# A Minibinder on a Glucosaminidase Domain, Change by Change

How does a small helical protein hold a surface that is greasy in the middle and charged along its edges? The nonpolar part asks for side chains that can cover it, while the charged parts ask for partners of opposite sign. This is the problem posed by our target, a glucosaminidase domain-containing protein from a Patescibacteria bacterium. Enzymes of this family typically cut the sugar chains of bacterial cell walls.

The structures and binding effects here are all computed, not measured, so experiments might disagree with them.

Target sequence: MTKHIIPKKVMTNAFLMNVYKTIIIVYSFYIGFSAQVFALDAEAPLGGQPIVEALFNDTASLERKLRQDREEKIAKIRAYYARYDLPLQHEAEHFVDAAETYDIDWRLVAAIGFIESTGGKHACKTADYSAFGWGSCKINFDSYEESINVISMNLGGHNPNTAKHYAGKDITQILEAYNPDHIRPGYTKMVMKQMEIINDQNVQV

Starting binder, 75 residues: RRRRRRRRENLVLARALLREYEEQRARDENGDGDDEDAARRAALYLQTIAALLEAARDGDDDDPPVASLFARARV

Here is the predicted structure of the unmutated complex.
């Protein structure tokens, strides 16, 4: 990787004027989709209406797919835990949202939660909202949303204090760092099996 | 809460667009298409990704998920 995502000319005066036009349109319209970003230049000096319209249509379609994928993932995690009426079924949205924020597999922390505490059924009695084996039952959280986010941030490599263990790692490497095979034999395989079971939940959304 | 949802949605979309951009760039490098069109397409992708990431950062220079995506998009 040899270039930044934002070239210097994106920050030049001409590029800044395009960004400001974009911001003005966004304030006039609905926030969260970049469709308005491109409409300002449909006939403008960029000259490529087909290229701009193609990117706009692709982005709109992609946003709809991402929202649909999110709902399906939530439904699968909820169904996975609901098989046995497990407490973490009520936190399904938080697993997916944290995975989206920290760029980890959406099944990973939910599968860990099943292996570590049977989906919260056997959560740590000495630590609040601790169902994932994080901190050896010595770290309290204010909610499962918080514990899911903290763990997801670490496994995604976004905590500088733990990044040497997790940043840039694949799923197998993450799980070996979380609970090495010599400490708990078969841990990685058990968690990955649960990830398959989550993925195989049959839901209609 | 709405601010957190908007940040998350911008990150997810930026990440997905970055993936599409990387695939499109590979196609453009392998094809003999118009180099000016390829450069213009790349600029539009990168401008859109940058706008989404800047909105997600919301002035917070120390935002590791956002910084990670900026780094990944380097050519």
């Amino acid at each position: 990787m040899t270039k930044h995502i934002i070239p210097k000319k994106v920050m030049t005066n001409a590029f800044l004027m395009n960004v400001y036009k974009t911001i003005i349109i966004v304030y006039s319209f609905y926030i969260g989709f970049s469709a308005q970003v491109f409409a300002l230049d449909a006939e403008a000096p960029l000259g490529g209406q087909p290229i701009v319209e193609a990117l706009f249509n692709d982005t709109a379609s992609l946003e709809r797919k991402l929202r649909q994928d999110r709902e399906e993932k939530i439904a699968k995690i909820r169904a996975y835990y609901a098989r046995y009426d497990l407490p973490l079924q009520h936190e399904a949205e938080h697993f997916v949202d944290a995975a989206e924020t920290y760029d980890i597999d959406w099944r990973l922390v939910a599968a860990i939660g099943f292996i570590e505490s049977t989906g919260g059924k056997h959560a740590c009695k000495t630590a609040d909202y601790s169902a994932f084996g994080w901190g050896s039952c010595k770290i309290n959280f204010d909610s499962y949303e918080e514990s899911i986010n903290v763990i997801s941030m670490n496994l995604g490599g976004h905590n500088p204090n733990t990044a040497k263990h997790y940043a840039g790692k694949d799923i197998t490497q993450i799980l070996e760092a979380y609970n090495p095979d010599h400490i708990r034999p078969g841990y990685t395989k058990m968690v990955m099996k649960q990830m398959e079971i989550i993925n195989d939940q049959n839901v209609q959304v | 809460r709405r601010r957190r949802r908007r940040r998350r949605e911008n990150l997810v979309l930026a990440r997905a667009l970055l993936r599409e951009y990387e695939e499109q760039r590979a196609r453009d490098e392998n094809g003999d298409g118009d180099d000016e069109d390829a450069a213009r397409r790349a600029a539009l992708y990168l401008q859109t990704i940058a706008a989404l990431l800047e909105a997600a950062r919301d002035g917070d220079d120390d935002d590791p998920p956002v910084a990670s995506l900026f780094a990944r998009a380097r050519v």

On the target, Ile25, Phe29, Phe33, Ile51, Leu55, Leu62 and Leu66 supply much of the nonpolar surface. Asp97, Glu100 and Asp103 form an acidic stretch, and Arg67 and Arg70 add positive charge. In the starting model, binder helix 1 lies across both kinds of surface: Leu13 and Leu17 meet the nonpolar part, Arg8 and Arg15 pair with the acids, and Glu9 pairs with Arg67. Helix 2 covers Ile51 and Leu55, and helix 3 reaches Tyr102 and His158.

Each trial is compared with the baseline, meaning the best design so far.

## 1. Arg40→Leu, Tyr45→Ala, Phe70→Arg, Val75→Gln

What happens when two helix 2 residues and two residues near the binder's end change together?

Result: the set is predicted to destabilize the complex by a large margin, and the starting design stays the baseline. Before the change, Tyr45 packs against target Leu55 and Arg40 lightly touches Gln49 and Ile51; Phe70 and Val75 have no steady contact. The model finds no reliable placement for the variant, so its new contacts are unknown. Small Ala45 may leave Leu55 poorly covered, but four changes came together and none can be blamed alone.

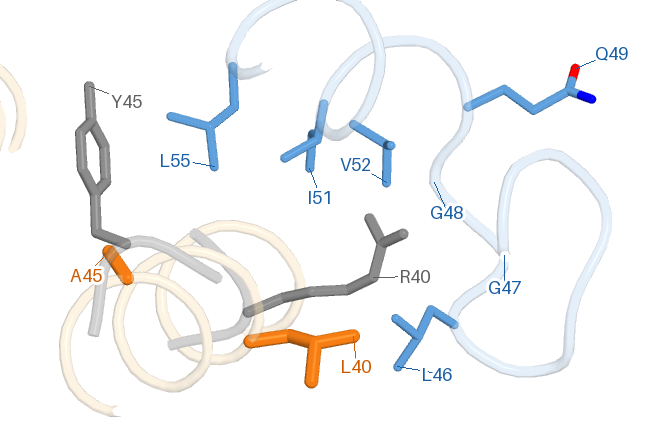
Close-up of Arg40→Leu and Tyr45→Ala laid onto the earlier design's pose, with target residues including Ile51 and Leu55; old side chains are gray, new ones orange and target residues blue. These views use one predicted model apiece and draw its polar contacts as dashes; some don't hold up in repeat predictions, and the text doesn't count them.

## 2. Gln47→Lys

What does a positive charge do in place of a neutral amide on helix 2?

Result: this change is predicted to boost binding, and Lys47 joins the baseline. Gln47 has no steady contact with the target, whereas Lys47 lightly touches target Leu40, and the binder shifts a little. So slight a contact does not really explain the gain.

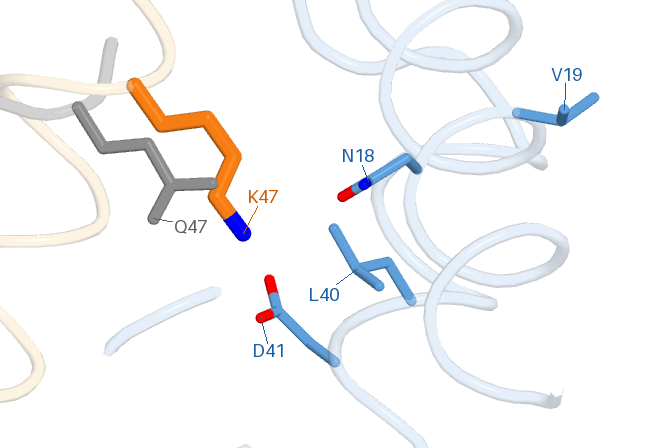
Close-up of Gln47→Lys, with target residues Asn18, Val19, Leu40 and Asp41.

## 3. Ala16→Ser, Pro65→Leu

Can helix 1 take a small polar residue while helix 3 trades one nonpolar residue for another?

Result: the pair is predicted to be harmful, with a large loss, and the baseline is unchanged. In the baseline, Ala16 sits against target Leu62, and Pro65 sits against Tyr102 and His158. The variant's pose is too uncertain to read. The hydroxyl of Ser16 may suit nonpolar Leu62 less well, yet Leu65 could equally be the cause.

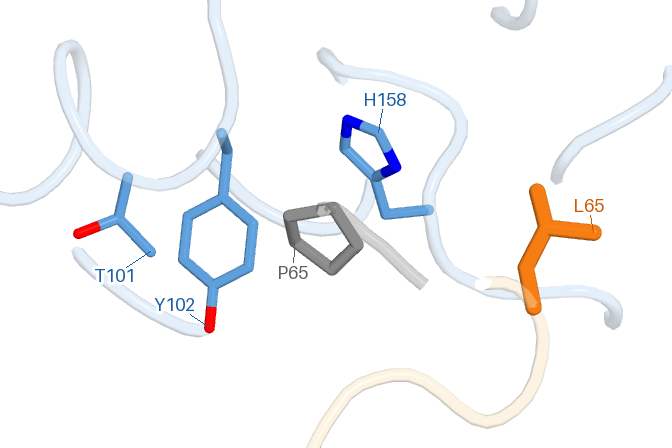
Close-up of Pro65→Leu laid onto the earlier design's pose, with target residues Thr101, Tyr102 and His158.

## 4. Tyr45→Asn

How much depends on the side chain that faces Leu55, when it alone is changed?

Result: a great deal, it seems, for Asn45 is predicted to diminish binding severely. The baseline keeps Tyr45, whose side chain packs on target Leu55. No dependable pose emerges with Asn45. A likely reason is that Asn is shorter and polar, and so covers Leu55 poorly.

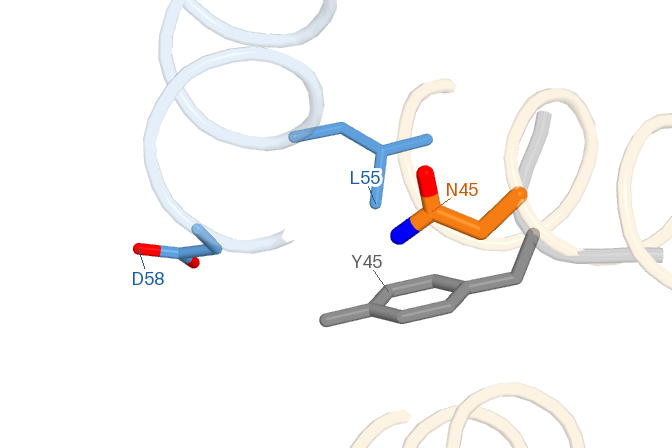
Close-up of Tyr45→Asn laid onto the earlier design's pose, with target residues Leu55 and Asp58.

## 5. Leu17→Lys, Arg57→Phe

What if a charge enters the nonpolar side of helix 1 while a charge leaves helix 2?

Result: the complex is predicted to be strongly destabilized, and neither change is kept. Leu17 packs on target Thr59 and Leu62; Arg57 only grazes His4. The model cannot place the variant with confidence. Putting a charge beside Leu62 is a plausible cause, though the pair was never separated.

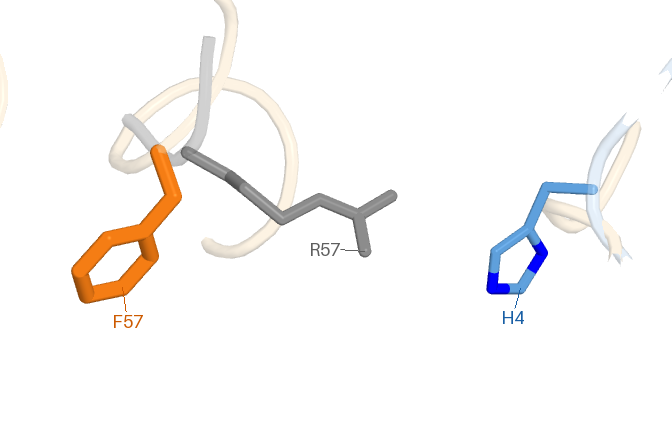
Close-up of Arg57→Phe laid onto the earlier design's pose, with target residue His4.

## 6. Glu20→Lys, Thr48→Gly, Pro65→Val, Val75→Arg

Can four scattered positions change at once without upsetting the interface?

Result: together they are predicted to be harmless, leaving binding about the same, so the baseline stays as it was. Glu20 sits near target Asp58, a like charge, while Lys20 packs on Asp58 and Leu62. Val65 keeps Pro65's contacts with Tyr102 and His158. Gly48 makes only a faint contact, with Phe29 instead of Leu55, and position 75 touches nothing steadily. As the pose shifts, the Arg15 side chain gains a hydrogen bond to the backbone of Thr101, but Glu9 loses its salt bridge with Arg67, Leu13 its packing on Glu63 and Pro64 its packing on His158. Gains and losses may roughly cancel.

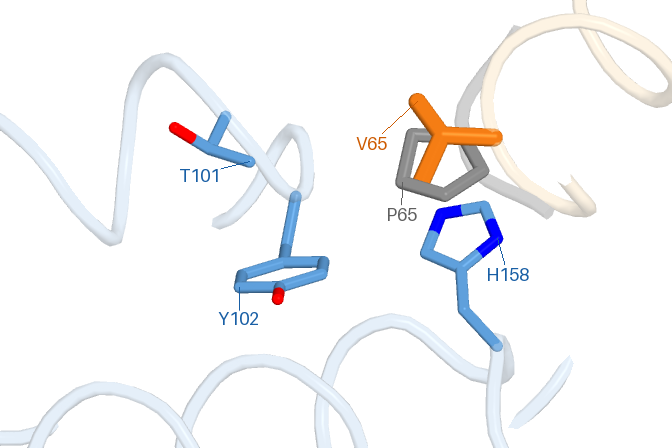
Close-up of Pro65→Val, with target residues Thr101, Tyr102 and His158.

## 7. Arg7→Glu

What does reversing one charge on helix 1 do?

Result: Glu7 is predicted to be harmful, and by a large margin; Arg7 remains in the baseline. Arg7 merely brushes target Thr101, which is too little to account for the loss, and the variant has no trustworthy pose. One possible inference is charge: Thr101 directly follows Glu100, so a negative side chain may be unwelcome in this area.

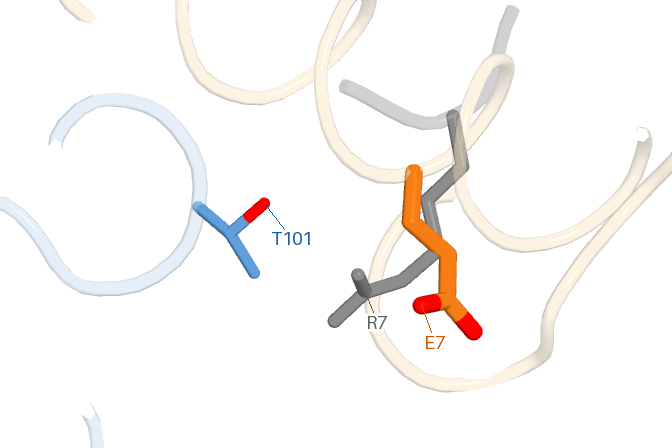
Close-up of Arg7→Glu laid onto the earlier design's pose, with target residue Thr101.

## 8. Asp37→Phe

Asp37 rests against nonpolar Ile51. Would an aromatic ring do better there?

Result: no, the change is predicted to destabilize the complex greatly, and Asp37 stays. Polarity alone would point the other way, since Phe is the more natural partner for target Ile51. With no settled pose for the variant, the contacts cannot explain the result; the much larger side chain may simply not fit.

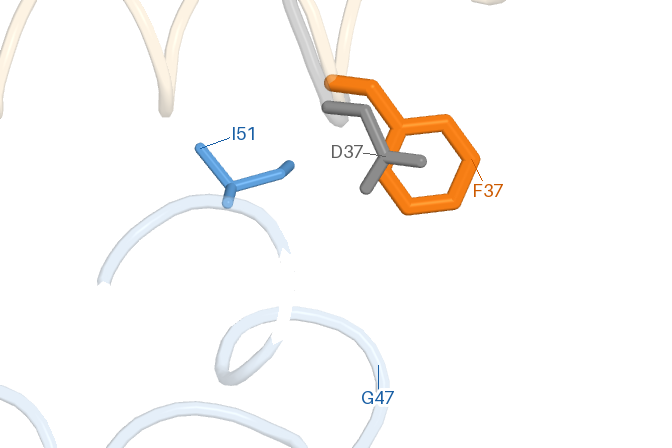
Close-up of Asp37→Phe laid onto the earlier design's pose, with target residues Gly47 and Ile51.

## 9. Glu9→Arg

Glu9 lies between a target acid and a target base. What if its charge is reversed?

Result: Arg9 is predicted to diminish binding, a plain loss, so Glu9 is retained. Glu9 forms a salt bridge with target Arg67, despite the like charge of nearby Glu63. Arg9 has no steady contact, and the pose shifts. The probable reason is that Arg9 and Arg67 carry the same charge, which replaces attraction with repulsion.

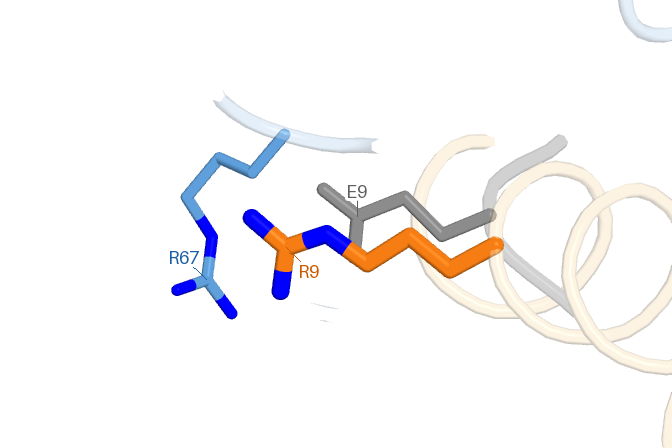
Close-up of Glu9→Arg, with target residue Arg67.

## 10. Arg7→Leu, Arg40→His, Lys47→Trp, Arg57→Met

What if four basic residues, most of them only grazing the target, are replaced together?

Result: the set is predicted to be harmful, with a large loss, and the baseline holds. Leu7, Trp47 and Met57 have no steady contact, and His40 lightly touches target Ile31 and Ile51. In the shifted pose, two salt bridges vanish elsewhere: Arg4 with Glu145 and Glu9 with Arg67. Losing several charge attractions at once may contribute, but the four changes cannot be told apart.

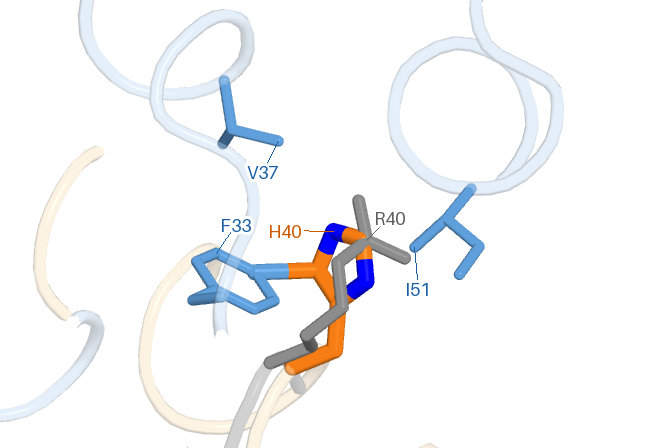
Close-up of Arg40→His, the old binder laid onto the new pose, with target residues Phe33, Val37 and Ile51.

## 11. Arg4→Asn, Leu44→Ala, Ala51→Thr, Arg57→Met

What follows when a salt bridge and a nonpolar contact are both altered, along with two positions that matter less at the surface?

Result: this combination is predicted to destabilize the complex, though less drastically than the last, and it is not carried forward. Arg4 pairs with target Glu145, while Asn4 has no steady contact. Leu44 packs on Ile51 and Val52, but the smaller Ala44 reaches only Val52. Thr51 and Met57 have no steady contact. Reduced nonpolar cover is a reasonable suspect, but the binder now sits differently, which clouds any comparison.

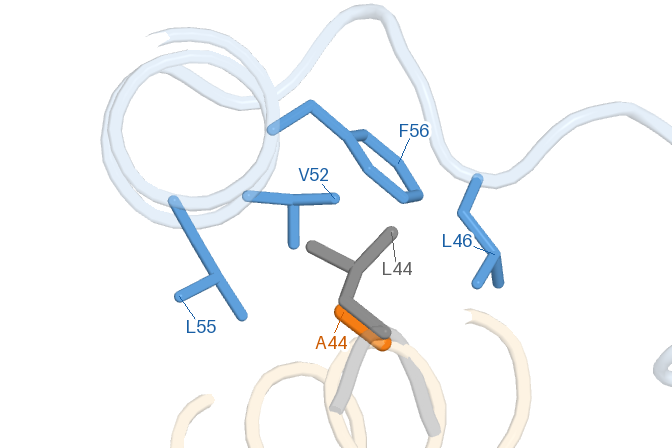
Close-up of Leu44→Ala, the old binder laid onto the new pose, with target residues Leu46, Val52, Leu55 and Phe56.

## 12. Leu13→Ser

What does helix 1 lose if Leu13 alone becomes small and polar?

Result: the change is predicted to diminish binding sharply, and Leu13 stays. It packs on target Thr59, Leu62 and Glu63. The variant yields no pose firm enough to interpret. Ser is smaller and more polar, so it probably cannot replace Leu13's cover over Leu62.

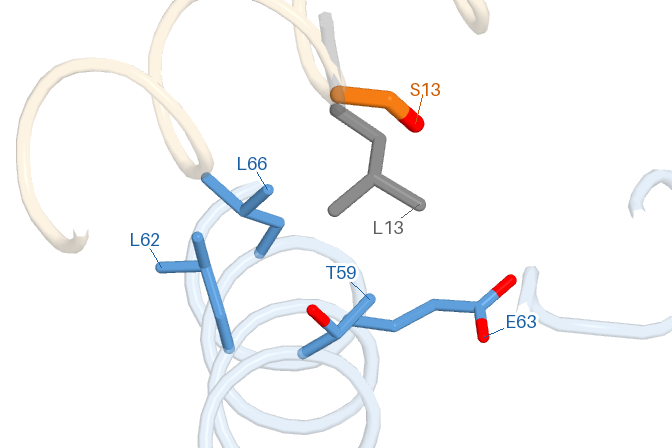
Close-up of Leu13→Ser laid onto the earlier design's pose, with target residues Thr59, Leu62, Glu63 and Leu66.

## 13. Arg8→Met

Can a long but uncharged side chain stand in for Arg8?

Result: apparently not, because Met8 is predicted to be very harmful, and the baseline keeps Arg8. That residue forms salt bridges with target Asp97 and Glu100, even with like-charged Arg70 close by. The model settles on no clear pose for the variant. Met has no charge to offer the two acids, which is the likeliest reason for the loss.

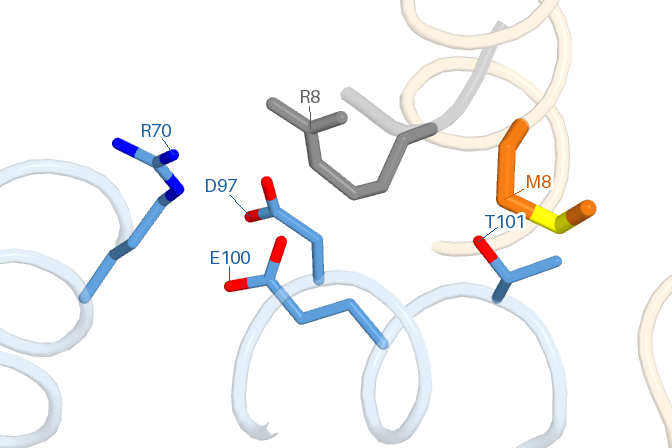
Close-up of Arg8→Met laid onto the earlier design's pose, with target residues Arg70, Asp97, Glu100 and Thr101.

## 14. Arg41→His, Tyr45→Lys

Position 45 faces Leu55. Can it take a long charged side chain if neighboring position 41 changes too?

Result: the pair is predicted to stabilize the complex, and both changes enter the baseline. His41 still packs on target Ile51, and Lys45 still packs on Leu55. The pose shifts, losing Arg4's salt bridge with Glu145 and Leu44's packing on Val52, but also easing Glu20 away from like-charged Asp58. Lys has a long nonpolar stretch, which may cover Leu55 in a way that Asn or Ala cannot. The share owed to each change is unknown.

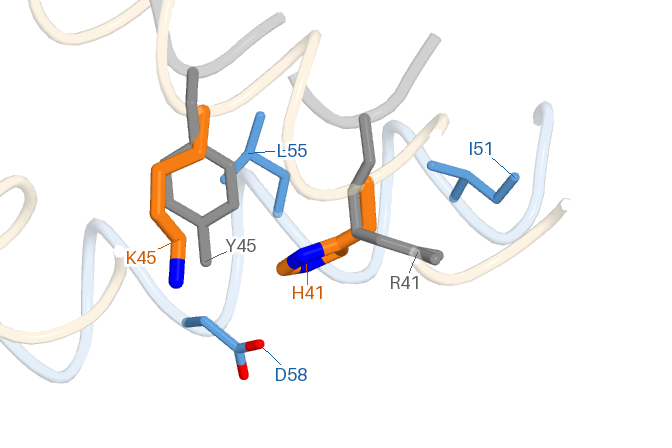
Close-up of Arg41→His and Tyr45→Lys, with target residues Ile51, Leu55 and Asp58.

## 15. His41→Arg, Thr48→Gly

What if Arg returns at position 41 while position 48 loses its side chain?

Result: binding is predicted to be diminished, a plain loss, and His41 and Thr48 stay. Arg41 packs on target Ile51 just as His41 does. Thr48 lightly touches Val37 and Leu55; Gly48 lightly touches Phe33. The shifted pose even removes a like-charge approach between Arg5 and Arg67. These contacts do not explain the loss.

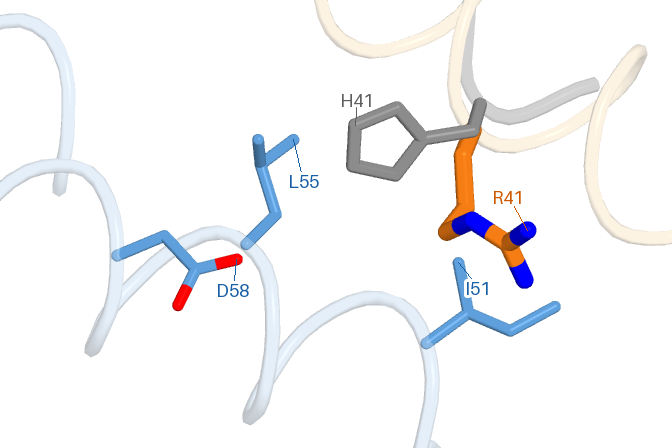
Close-up of His41→Arg, with target residues Ile51, Leu55 and Asp58.

## 16. Asn10→Leu, Ala38→Ser, Thr48→Gly, Pro65→Val

What happens when a nonpolar side chain is added to helix 1 alongside three small changes elsewhere?

Result: the set is predicted to be helpful, and all four changes join the baseline. Asn10 has no steady contact, whereas Leu10 packs on target Ile25. Val65 keeps Pro65's contacts with Tyr102 and His158, Gly48 lightly touches Phe29, Gly32 and Phe33, and Ser38 touches nothing steadily. In the shifted pose, Glu9 also packs on Ile25, and Leu17 on Phe29 and Thr59. The added nonpolar contact fits the gain, but no single change can claim it.

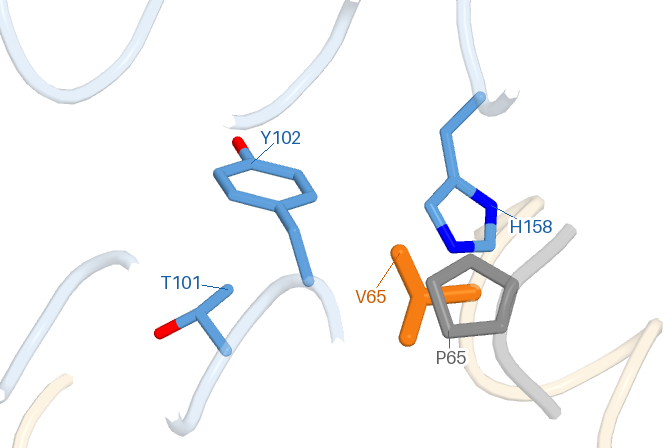
Close-up of Pro65→Val, with target residues Thr101, Tyr102 and His158.

## The best design

The last baseline is the overall best, and it is predicted to bind far better than the starting design. It carries Leu10, Ser38, His41, Lys45, Lys47, Gly48 and Val65.

Final binder: RRRRRRRRELLVLARALLREYEEQRARDENGDGDDEDSARHAALKLKGIAALLEAARDGDDDDPVVASLFARARV

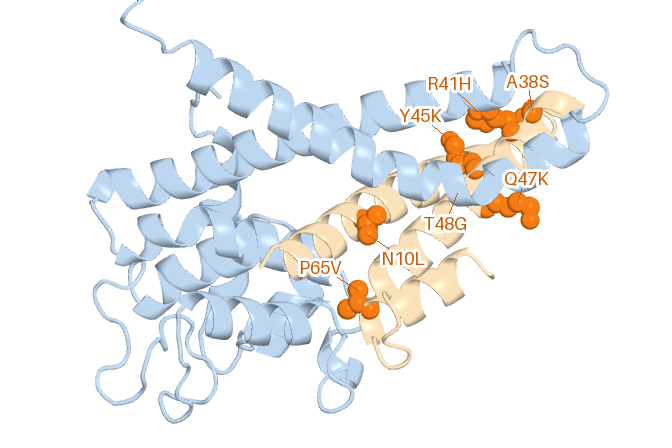
The whole final complex, with the target pale blue, the binder pale orange, and the side chains that differ from the start shown as orange spheres.

## What this target wants from a binder

The predictions favor a helix 1 that is nonpolar where it meets Ile25, Phe29, Thr59 and Leu62, and charged where it meets charge. Leu13 and Arg8 have the clearest support, since changing either one alone brings a large predicted loss. Glu9 suits Arg67, and reversing its charge costs binding. Arg7 is best left basic, though its contacts do not show why. Leu10 appears useful, and Ala16 and Leu17 look worth keeping, but all three were tested only in company.

On helix 2, position 45 needs a side chain long enough to cover Leu55: Tyr and Lys both serve, while Asn fails. Leu44 covers Phe33, Val37, Ile51 and Leu55 in the final model. Lys47, favored from the moment it appears, there packs on Phe33 and Gln36 and hydrogen bonds to Gln36. Asp37 should not become Phe. His41 looks preferable to Arg, but only from paired changes.

On helix 3, position 65 accepts Pro or Val against Tyr102 and His158; Leu is doubtful.

Above all, the predictions advise against small polar residues over the nonpolar surface, and against removing or reversing the charges that pair with Asp97, Glu100 and Arg67.